The binder, a nanobody, covers a largely helical face of a PqqD family protein from Lachnospiraceae, along with a short strand and nearby loops. Every structure here is computed, and every verdict on binding comes from a prediction of the interface, not a measurement.

Target sequence: METCRRVKIAVRRHVMYKRRERPYQKIKNDTRTLVLAGDQKSIIILNETAFVIWETCDGLNLRELVKKILELYKLPEEEYQATIENDCQNILTYLAENGLIKEYH

Starting nanobody: EVKLVESGGGLVQPGGSLRLSCAASGSTSNLSPIGWYRQTPGKQRDLVADIRWLVIKNYGDSVKGRFTISRDNTKNTVYLQMNSLKPEDTAVYYCYGLSVGARDYWGQGTQVTVSS

Predicted complex (target, then binder):
């Protein structure tokens, strides 16, 4: 378990994220955003956290993204880094699966 | 898919305290907001408190200063500490979470009754 987790973390350090432009519309008086997925047929809905990550991730690796999120919300790195990193990893996977970002090296 | 299960409801006297728990069967880190609504018969569900993914807490006006929401990420659990309870706090309390794909998840509800 520990060895598998270390390998996964190391691989993710070299991955960069490219935001894909997609038509979207923020729902009035709501935290949700409607987005046309990469298949250009499906409408997906992003929560506020997923939208912020989608707007912020372009040209960053995971470590840089986490640092930017911590700065954006003025959160102490020592206290929140691991939680934000886990959240970012899960959300970036979802965004990639729906064609809103792609990974590159 | 996330399953939310509330616990901790019950009968309490005015001025008393209760602590509600919402256990998630999956990761809560992607739920934003995650928190609590309450409903009395014949009325809409009202926001009590929620946490944005980044630990930003919001409270309904009627509960500010009396209720505290918190999250224990290691247990995938969100808590609502309710102090200085009033009869008007009587309601069914629902755990609520909005997933990354913006799917609503609701618990089944737990009854809180504040009465002499």
């Amino acid at each position: 378990m520990e060895t598998c987790r270390r390998v996964k973390i190391a691989v993710r350090r070299h991955v960069m994220y490219k935001r894909r432009e997609r038509p979207y519309q923020k729902i009035k008086n709501d935290t949700r955003t409607l987005v046309l997925a990469g298949d250009q047929k499906s409408i997906i809905i992003l929560n506020e956290t997923a939208f912020v990550i989608w707007e912020t991730c372009d040209g960053l690796n995971l470590r840089e993204l986490v640092k930017k999120i911590l700065e954006l919300y003025k959160l102490p790195e020592e206290e929140y880094q691991a939680t934000i990193e886990n959240d970012c990893q899960n959300i970036l996977t979802y965004l990639a699966e729906n064609g809103l970002i792609k990974e590159y090296h | 898919e996330v399953k939310l299960v509330e616990s901790g409801g019950g009968l309490v006297q005015p001025g008393g305290s209760l602590r509600l728990s919402c256990a998630a069967s999956g990761s809560t880190s992607n739920l934003s907001p995650i928190g609590w609504y309450r409903q009395t018969p014949g009325k809409q569900r009202d926001l009590v408190a929620d946490i944005r993914w980044l630990v930003i807490k919001n409270y309904g006006d009627s509960v500010k200063g009396r209720f505290t929401i918190s999250r224990d990420n290691t247990k995938n659990t969100v808590y609502l500490q309710m102090n200085s309870l009033k009869p008007e706090d009587t309601a069914v309390y629902y755990c609520y979470g909005l997933s990354v794909g913006a799917r609503d998840y609701w618990g089944q509800g737990t009854q809180v009754t504040v009465s002499s």

Residues are numbered sequentially along each chain, not by an antibody scheme. Each round applies its swaps to the incumbent, the best design so far.

At the start, binder CDR1 hydrogen-bonds to target N47, T49 and D87. CDR2 sets W53 against target T49, I53, I69 and I84. CDR3 runs past target I45 and N47, reaching I91 and Y94 with V100 and R32 with D104.

## Round 1

R52S+G101W ranks lower than the starting design. Binder R52, in CDR2, forms a salt bridge with target E48, while G101, in CDR3, only grazes target I45 and Y94. Serine gives up that charge pair and tryptophan adds considerable bulk. The variant cannot be placed confidently on the target, and either swap could be responsible.

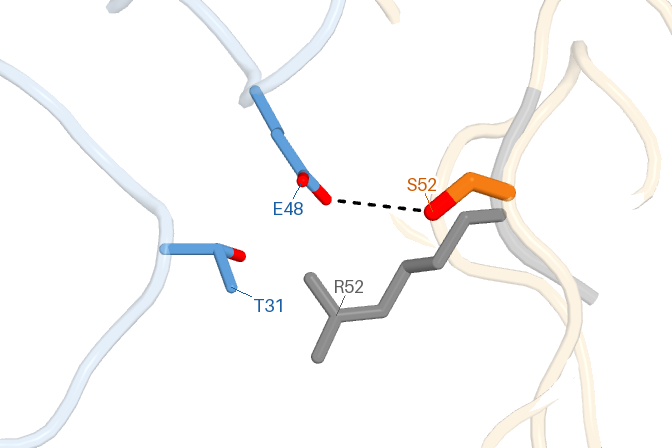
R52S beside target T31 and E48, with the old side chain gray, the new one orange and target residues blue. Only one of the repeated predictions is pictured each time, with dashes for its possible hydrogen bonds; the text goes by what most predictions agree on, which may be fewer bonds.

## Round 2

With P33L+G101Y, the design ranks lower and has no reliable binding pose. Binder P33, in CDR1, hardly meets target T31, so little direct contact is at stake. Proline may instead help set the loop's shape, although the new tyrosine at 101 could also explain the result.

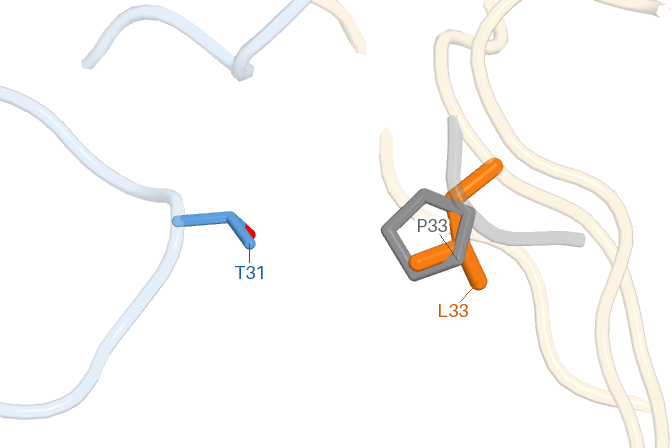
P33L near target T31, with the variant overlaid on the earlier design's pose.

## Round 3

N30Y+V100T ranks level with the incumbent, which stays. Tyrosine at binder position 30 retains the backbone hydrogen bond to target N47. Threonine at 100 keeps both the main-chain pairing with N47 and the packing against target I91 and Y94, plausibly because it matches valine in size and branching.

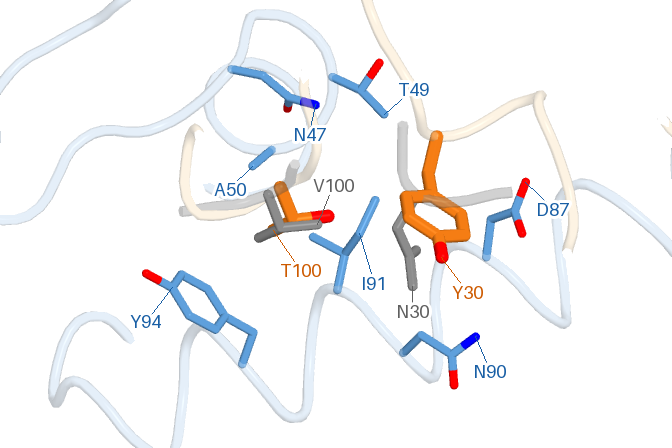
V100T and N30Y among target N47, T49, D87, I91 and Y94.

## Round 4

On its own, L98R ranks lower. Binder L98, in CDR3, rests against target R32 and N47 and makes a backbone hydrogen bond to N47. The arginine variant has no dependable pose. A long, positive side chain next to target R32 probably brings both crowding and repulsion.

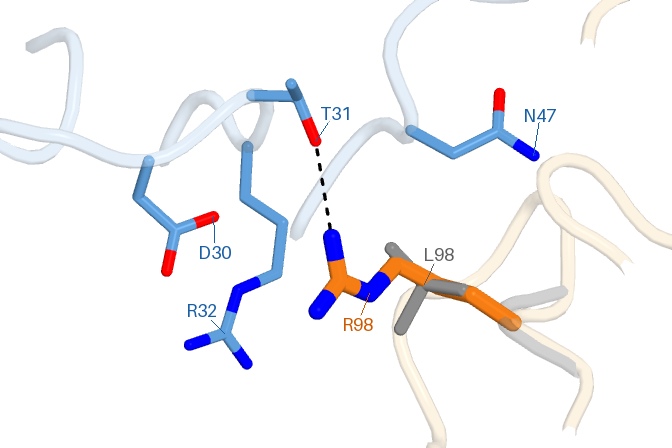
L98R beside target D30, T31, R32 and N47.

## Round 5

The pair S27R+V100R ranks lower, with its placement left uncertain. Binder S27, in CDR1, has no persistent contact to lose, whereas V100 sits against target I91 and Y94. A charge on that largely nonpolar patch is the likelier problem, but the swaps are not tested apart.

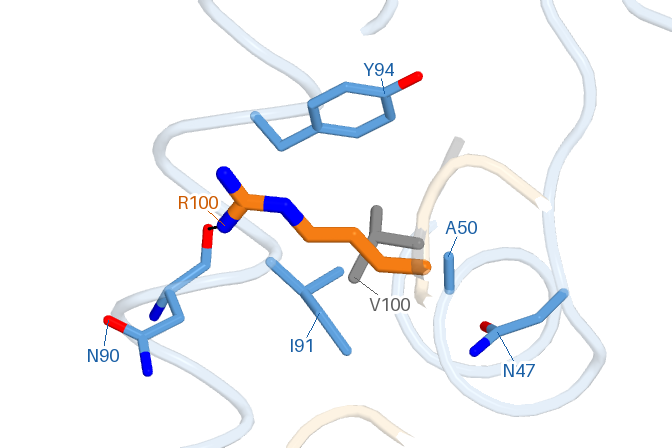
V100R near target N47, A50, N90, I91 and Y94.

## Round 6

G101H leaves the ranking essentially unchanged and is not carried forward. Where glycine only skims target I45 and Y94, histidine packs against Y94, and binder V55 gains contact with target Y73. Position 101 can therefore hold a ring, but the added contact brings no clear predicted benefit.

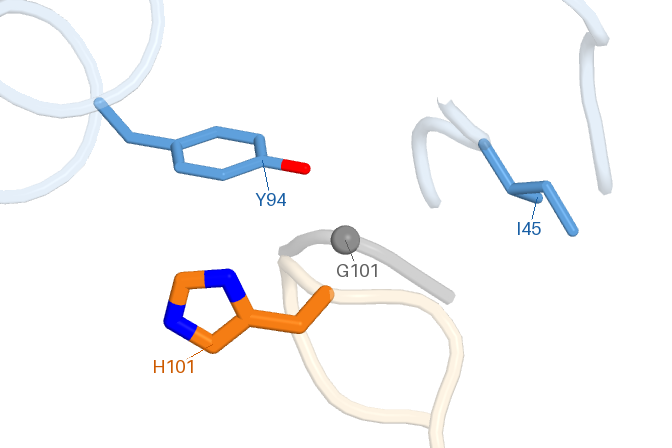
G101H beside target I45 and Y94.

## Round 7

P33H+A102I ranks lower than the incumbent. Binder A102, in CDR3, lies against target R32 and I45, where a branched isoleucine may not fit. The CDR1 proline near target T31 is replaced as well, and without a trustworthy pose the effects cannot be separated.

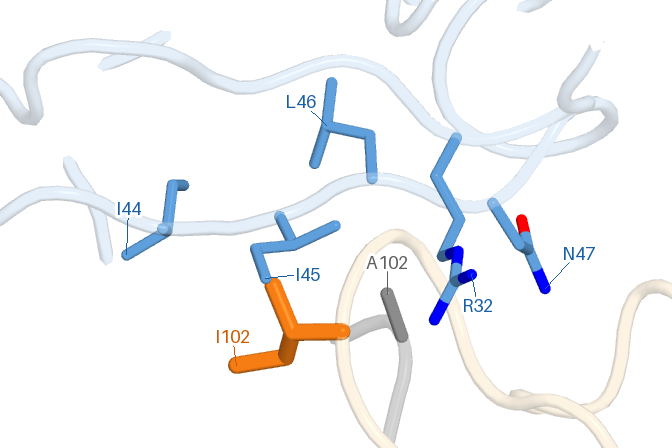
A102I near target R32, I45 and N47, with the variant overlaid on the earlier design's pose.

## Round 8

Combining A102L+D104W gives a design that ranks lower and cannot be positioned with confidence. Both CDR3 sites face target R32: alanine packs against it and aspartate forms a salt bridge with it. The swaps remove that charge pair and add bulk at both sites, and either change could unseat the loop.

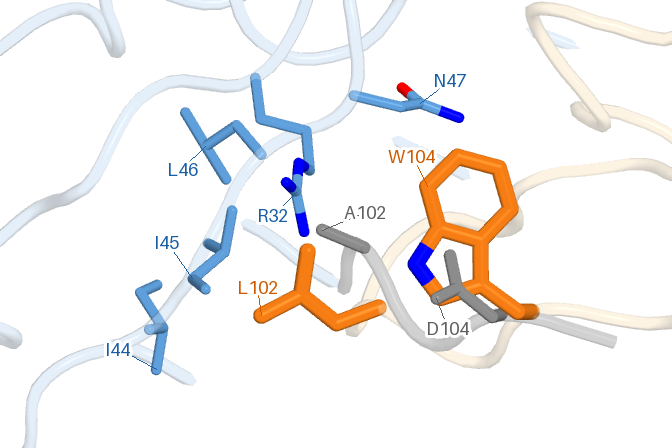
A102L and D104W around target R32, I45 and N47.

## Round 9

L54F ranks higher and becomes the incumbent. Leucine at this CDR2 position contacts target I84, while phenylalanine reaches Y80 and T83 instead. The gain belongs to this swap alone, and may reflect a broad ring fitting well against the helix surface and its tyrosine.

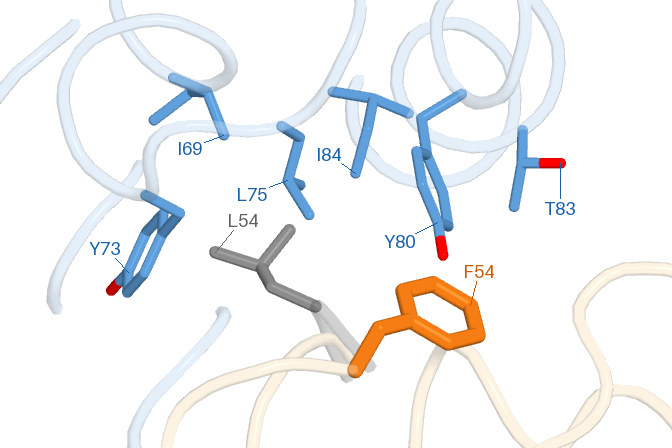
L54F among target Y73, L75, Y80, T83 and I84.

## Round 10

Against the new incumbent, F54M+A102K ranks lower. Methionine keeps target T83 but loses Y80, and lysine only brushes target I45, where alanine was packed. Binder G101 gains a main-chain bond with I45, but S99 and V100 lose their backbone bonds to target N47. This suggests that CDR3 slips, perhaps because lysine is long and positive near target R32, though methionine may contribute.

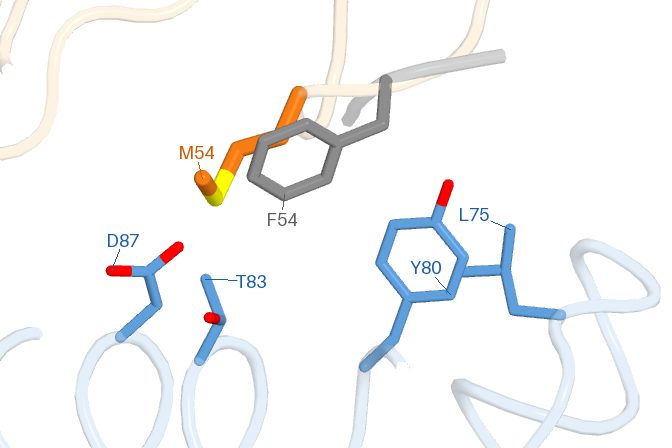
F54M beside target L75, Y80, T83 and D87.

## Round 11

F54P+A102G ranks far higher, and both swaps are carried forward. Proline leaves target Y80 and T83 for Y73 and L75, while binder V55 takes up Y80. Glycine trades packing against target I45 for a backbone hydrogen bond to target R32.

Elsewhere, binder N30 gains a hydrogen bond to target D87, and W53 packs against that residue. Binder S29 and S32 lose their bonds to target D87 and T49, respectively, and R52 loses its packing against target E48. Proline may steady CDR2 while glycine lets CDR3 settle closer, but neither can be credited alone.

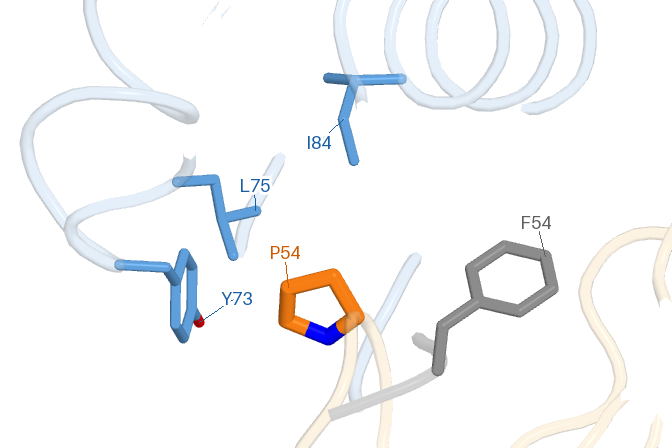
F54P near target Y73, L75 and I84, with the old binder overlaid on the new pose.

## Round 12

With N30L+S32N the design ranks higher, making it the incumbent. Leucine at binder position 30 keeps the backbone bond to target N47 and the contact with I91, gives up the hydrogen bond to D87, and adds packing against N90. Asparagine at 32 hydrogen-bonds to target T49, which serine now only grazes.

Binder S29 recovers its bond to target D87, while P33 and W53 stop packing against target T31 and D87, respectively. Nonpolar contact at 30 and longer polar reach at 32 could both help.

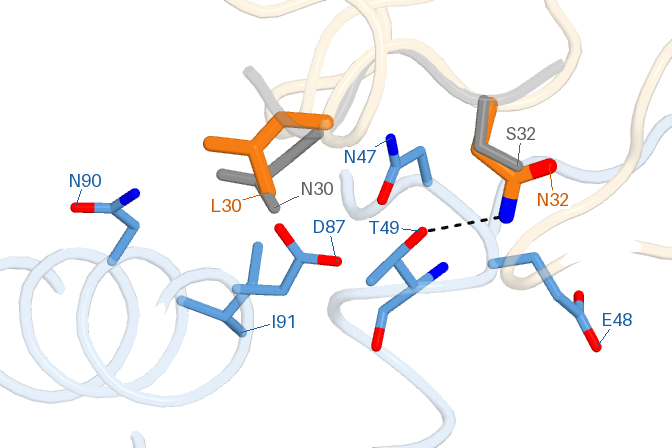
N30L and S32N among target N47, T49, D87, N90 and I91.

## Round 13

N32Q ranks far lower. Glutamine, just one methylene longer, loses the bond to target T49 and makes a backbone bond to N47 instead. Binder L30 loses its own bond to N47, and W53 and I56 release target V52 and Y73, respectively. New contacts from binder S27 and S29 to target N86, D87 and N90 do not compensate. The extra length appears to shift CDR1 and disturb CDR2.

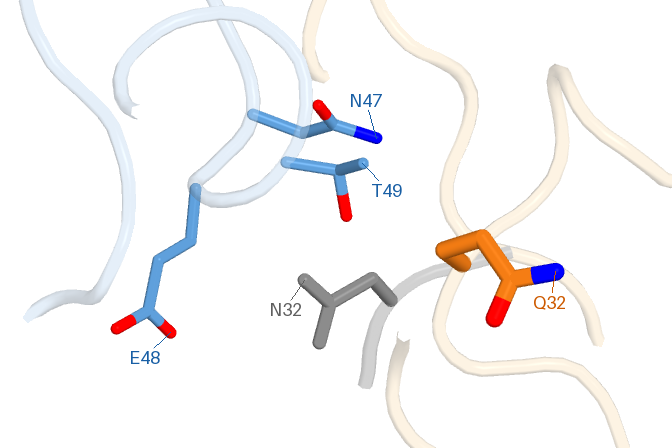
N32Q beside target N47, E48 and T49.

## Round 14

The N32T+P33F variant ranks far lower than the incumbent. Threonine hydrogen-bonds to target N47 and T49 and packs against T49, while phenylalanine finds no lasting partner. Binder S29 and L30 lose their bonds to target D87 and N47, respectively, and W53 moves from target V52 toward D87 and C88. A bond to T49 is evidently not enough, and the altered CDR1 shape may stem from either swap.

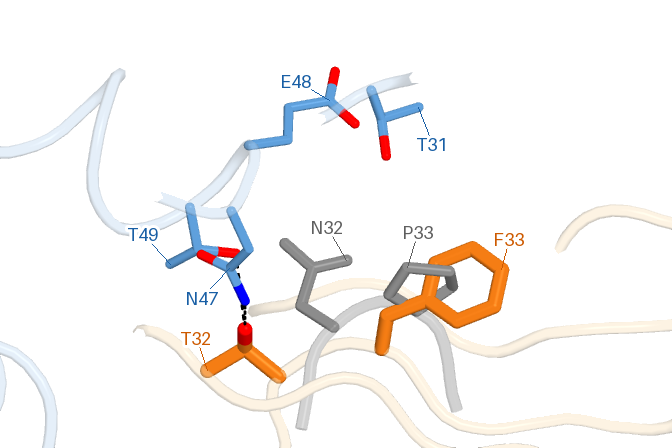
N32T and P33F near target T31, N47, E48 and T49.

## Round 15

P33Y+W53Y ranks far lower, with no credible pose. In the incumbent, binder W53 packs against target T49, V52, I53, I69 and Y73 and hydrogen-bonds to D87. Tyrosine is smaller and places its polar group differently, so it may fill this site poorly. The simultaneous loss of binder P33 prevents a firm attribution.

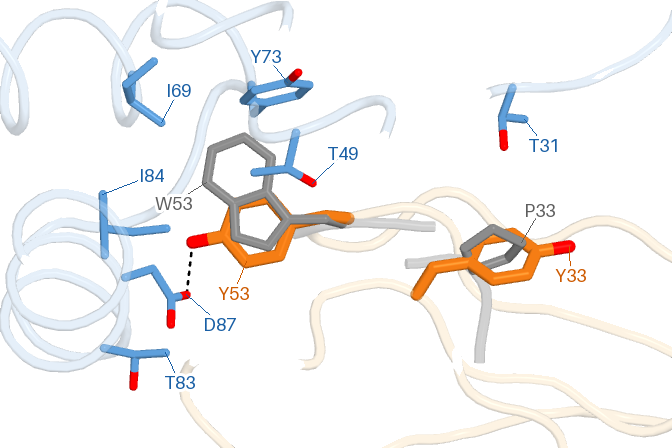
W53Y and P33Y with target T31, T49, I69, Y73, I84 and D87.

## Round 16

Introducing P33S+G101S yields a design that ranks far lower and has no well-defined pose. The original residues only skim the target, P33 at T31 and G101 at I45 and Y94, so contacts do not explain the drop. Since position 101 tolerated histidine in an earlier design, suspicion falls more on losing the proline's backbone restraint.

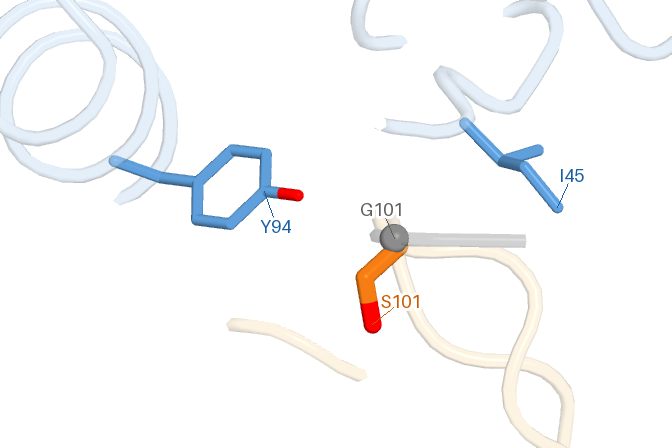
G101S beside target I45 and Y94.

## Round 17

S99P+V100F ranks far lower. Both CDR3 positions keep their backbone bonds to target N47, and phenylalanine adds target N90 to valine's contacts with I91 and Y94. However, binder L30 shifts from target N90 to T49, and S29 and G102 lose their bonds to target D87 and R32, respectively. The ring may crowd CDR1, or proline may distort CDR3.

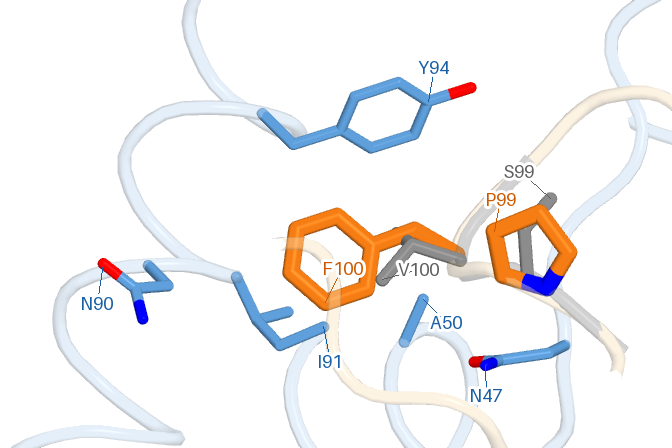
V100F and S99P among target N47, A50, N90, I91 and Y94.

## Round 18

As a single swap, L98N ranks far lower. Asparagine only grazes target N47, losing leucine's backbone bond there and its packing against R32 and N47. Binder D104 loses its salt bridge to target R32, L30 its bond to N47, and I56 its contact with Y73. A new salt bridge from binder R71 to target D87 does not offset this. Together with L98R, the result suggests that this site needs leucine's nonpolar shape.

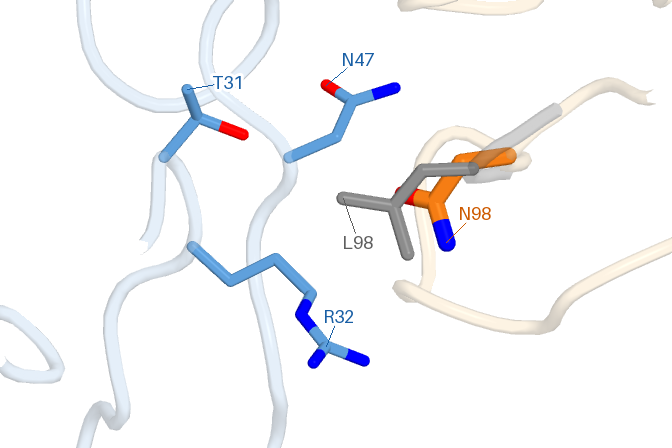
L98N beside target T31, R32 and N47.

## What the predictions favor

The best design is the incumbent from round 12. It carries N30L+S32N+L54P+A102G relative to the start, ranks far higher, and has a confidently predicted interface.

Final nanobody: EVKLVESGGGLVQPGGSLRLSCAASGSTSLLNPIGWYRQTPGKQRDLVADIRWPVIKNYGDSVKGRFTISRDNTKNTVYLQMNSLKPEDTAVYYCYGLSVGGRDYWGQGTQVTVSS

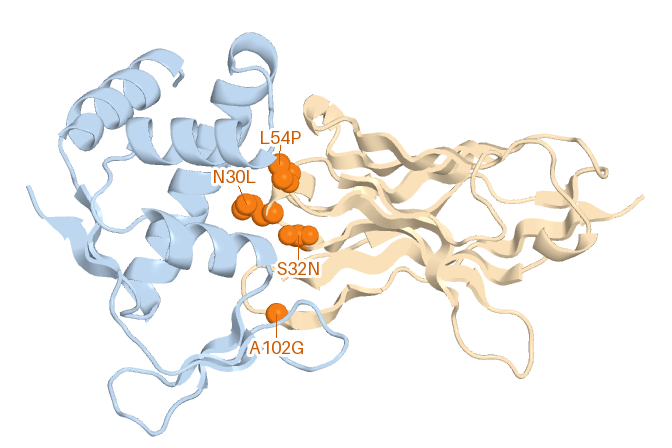
The final complex, with the target pale blue, the binder pale orange and side chains that differ from the start as orange spheres.

The predictions favor a binder that surrounds target N47 with backbone hydrogen bonds, here from positions 30, 98, 99 and 100. Binder 98 is best served by leucine, and 100 by a compact branched residue against target I91 and Y94. Near target R32, the preferred arrangement is glycine at 102 and an acidic partner at 104.

On the helical face, the favored design sets W53 against target V52, I53, I69 and Y73, with P54, V55 and I56 covering Y73, L75, Y80 and I84 between them. In CDR1, it uses leucine at 30 against target N90 and I91, asparagine at 32 to reach T49, and serine at 29 to bond with D87.

The clearest things to avoid are arginine or asparagine at binder 98 and glutamine at 32, each tested alone. Replacing P33 or W53, enlarging 102, or putting a large side chain at 100 also accompanies lower rankings, though only in paired swaps. Added contacts offer little predicted gain when they come at the cost of the backbone bonds around target N47.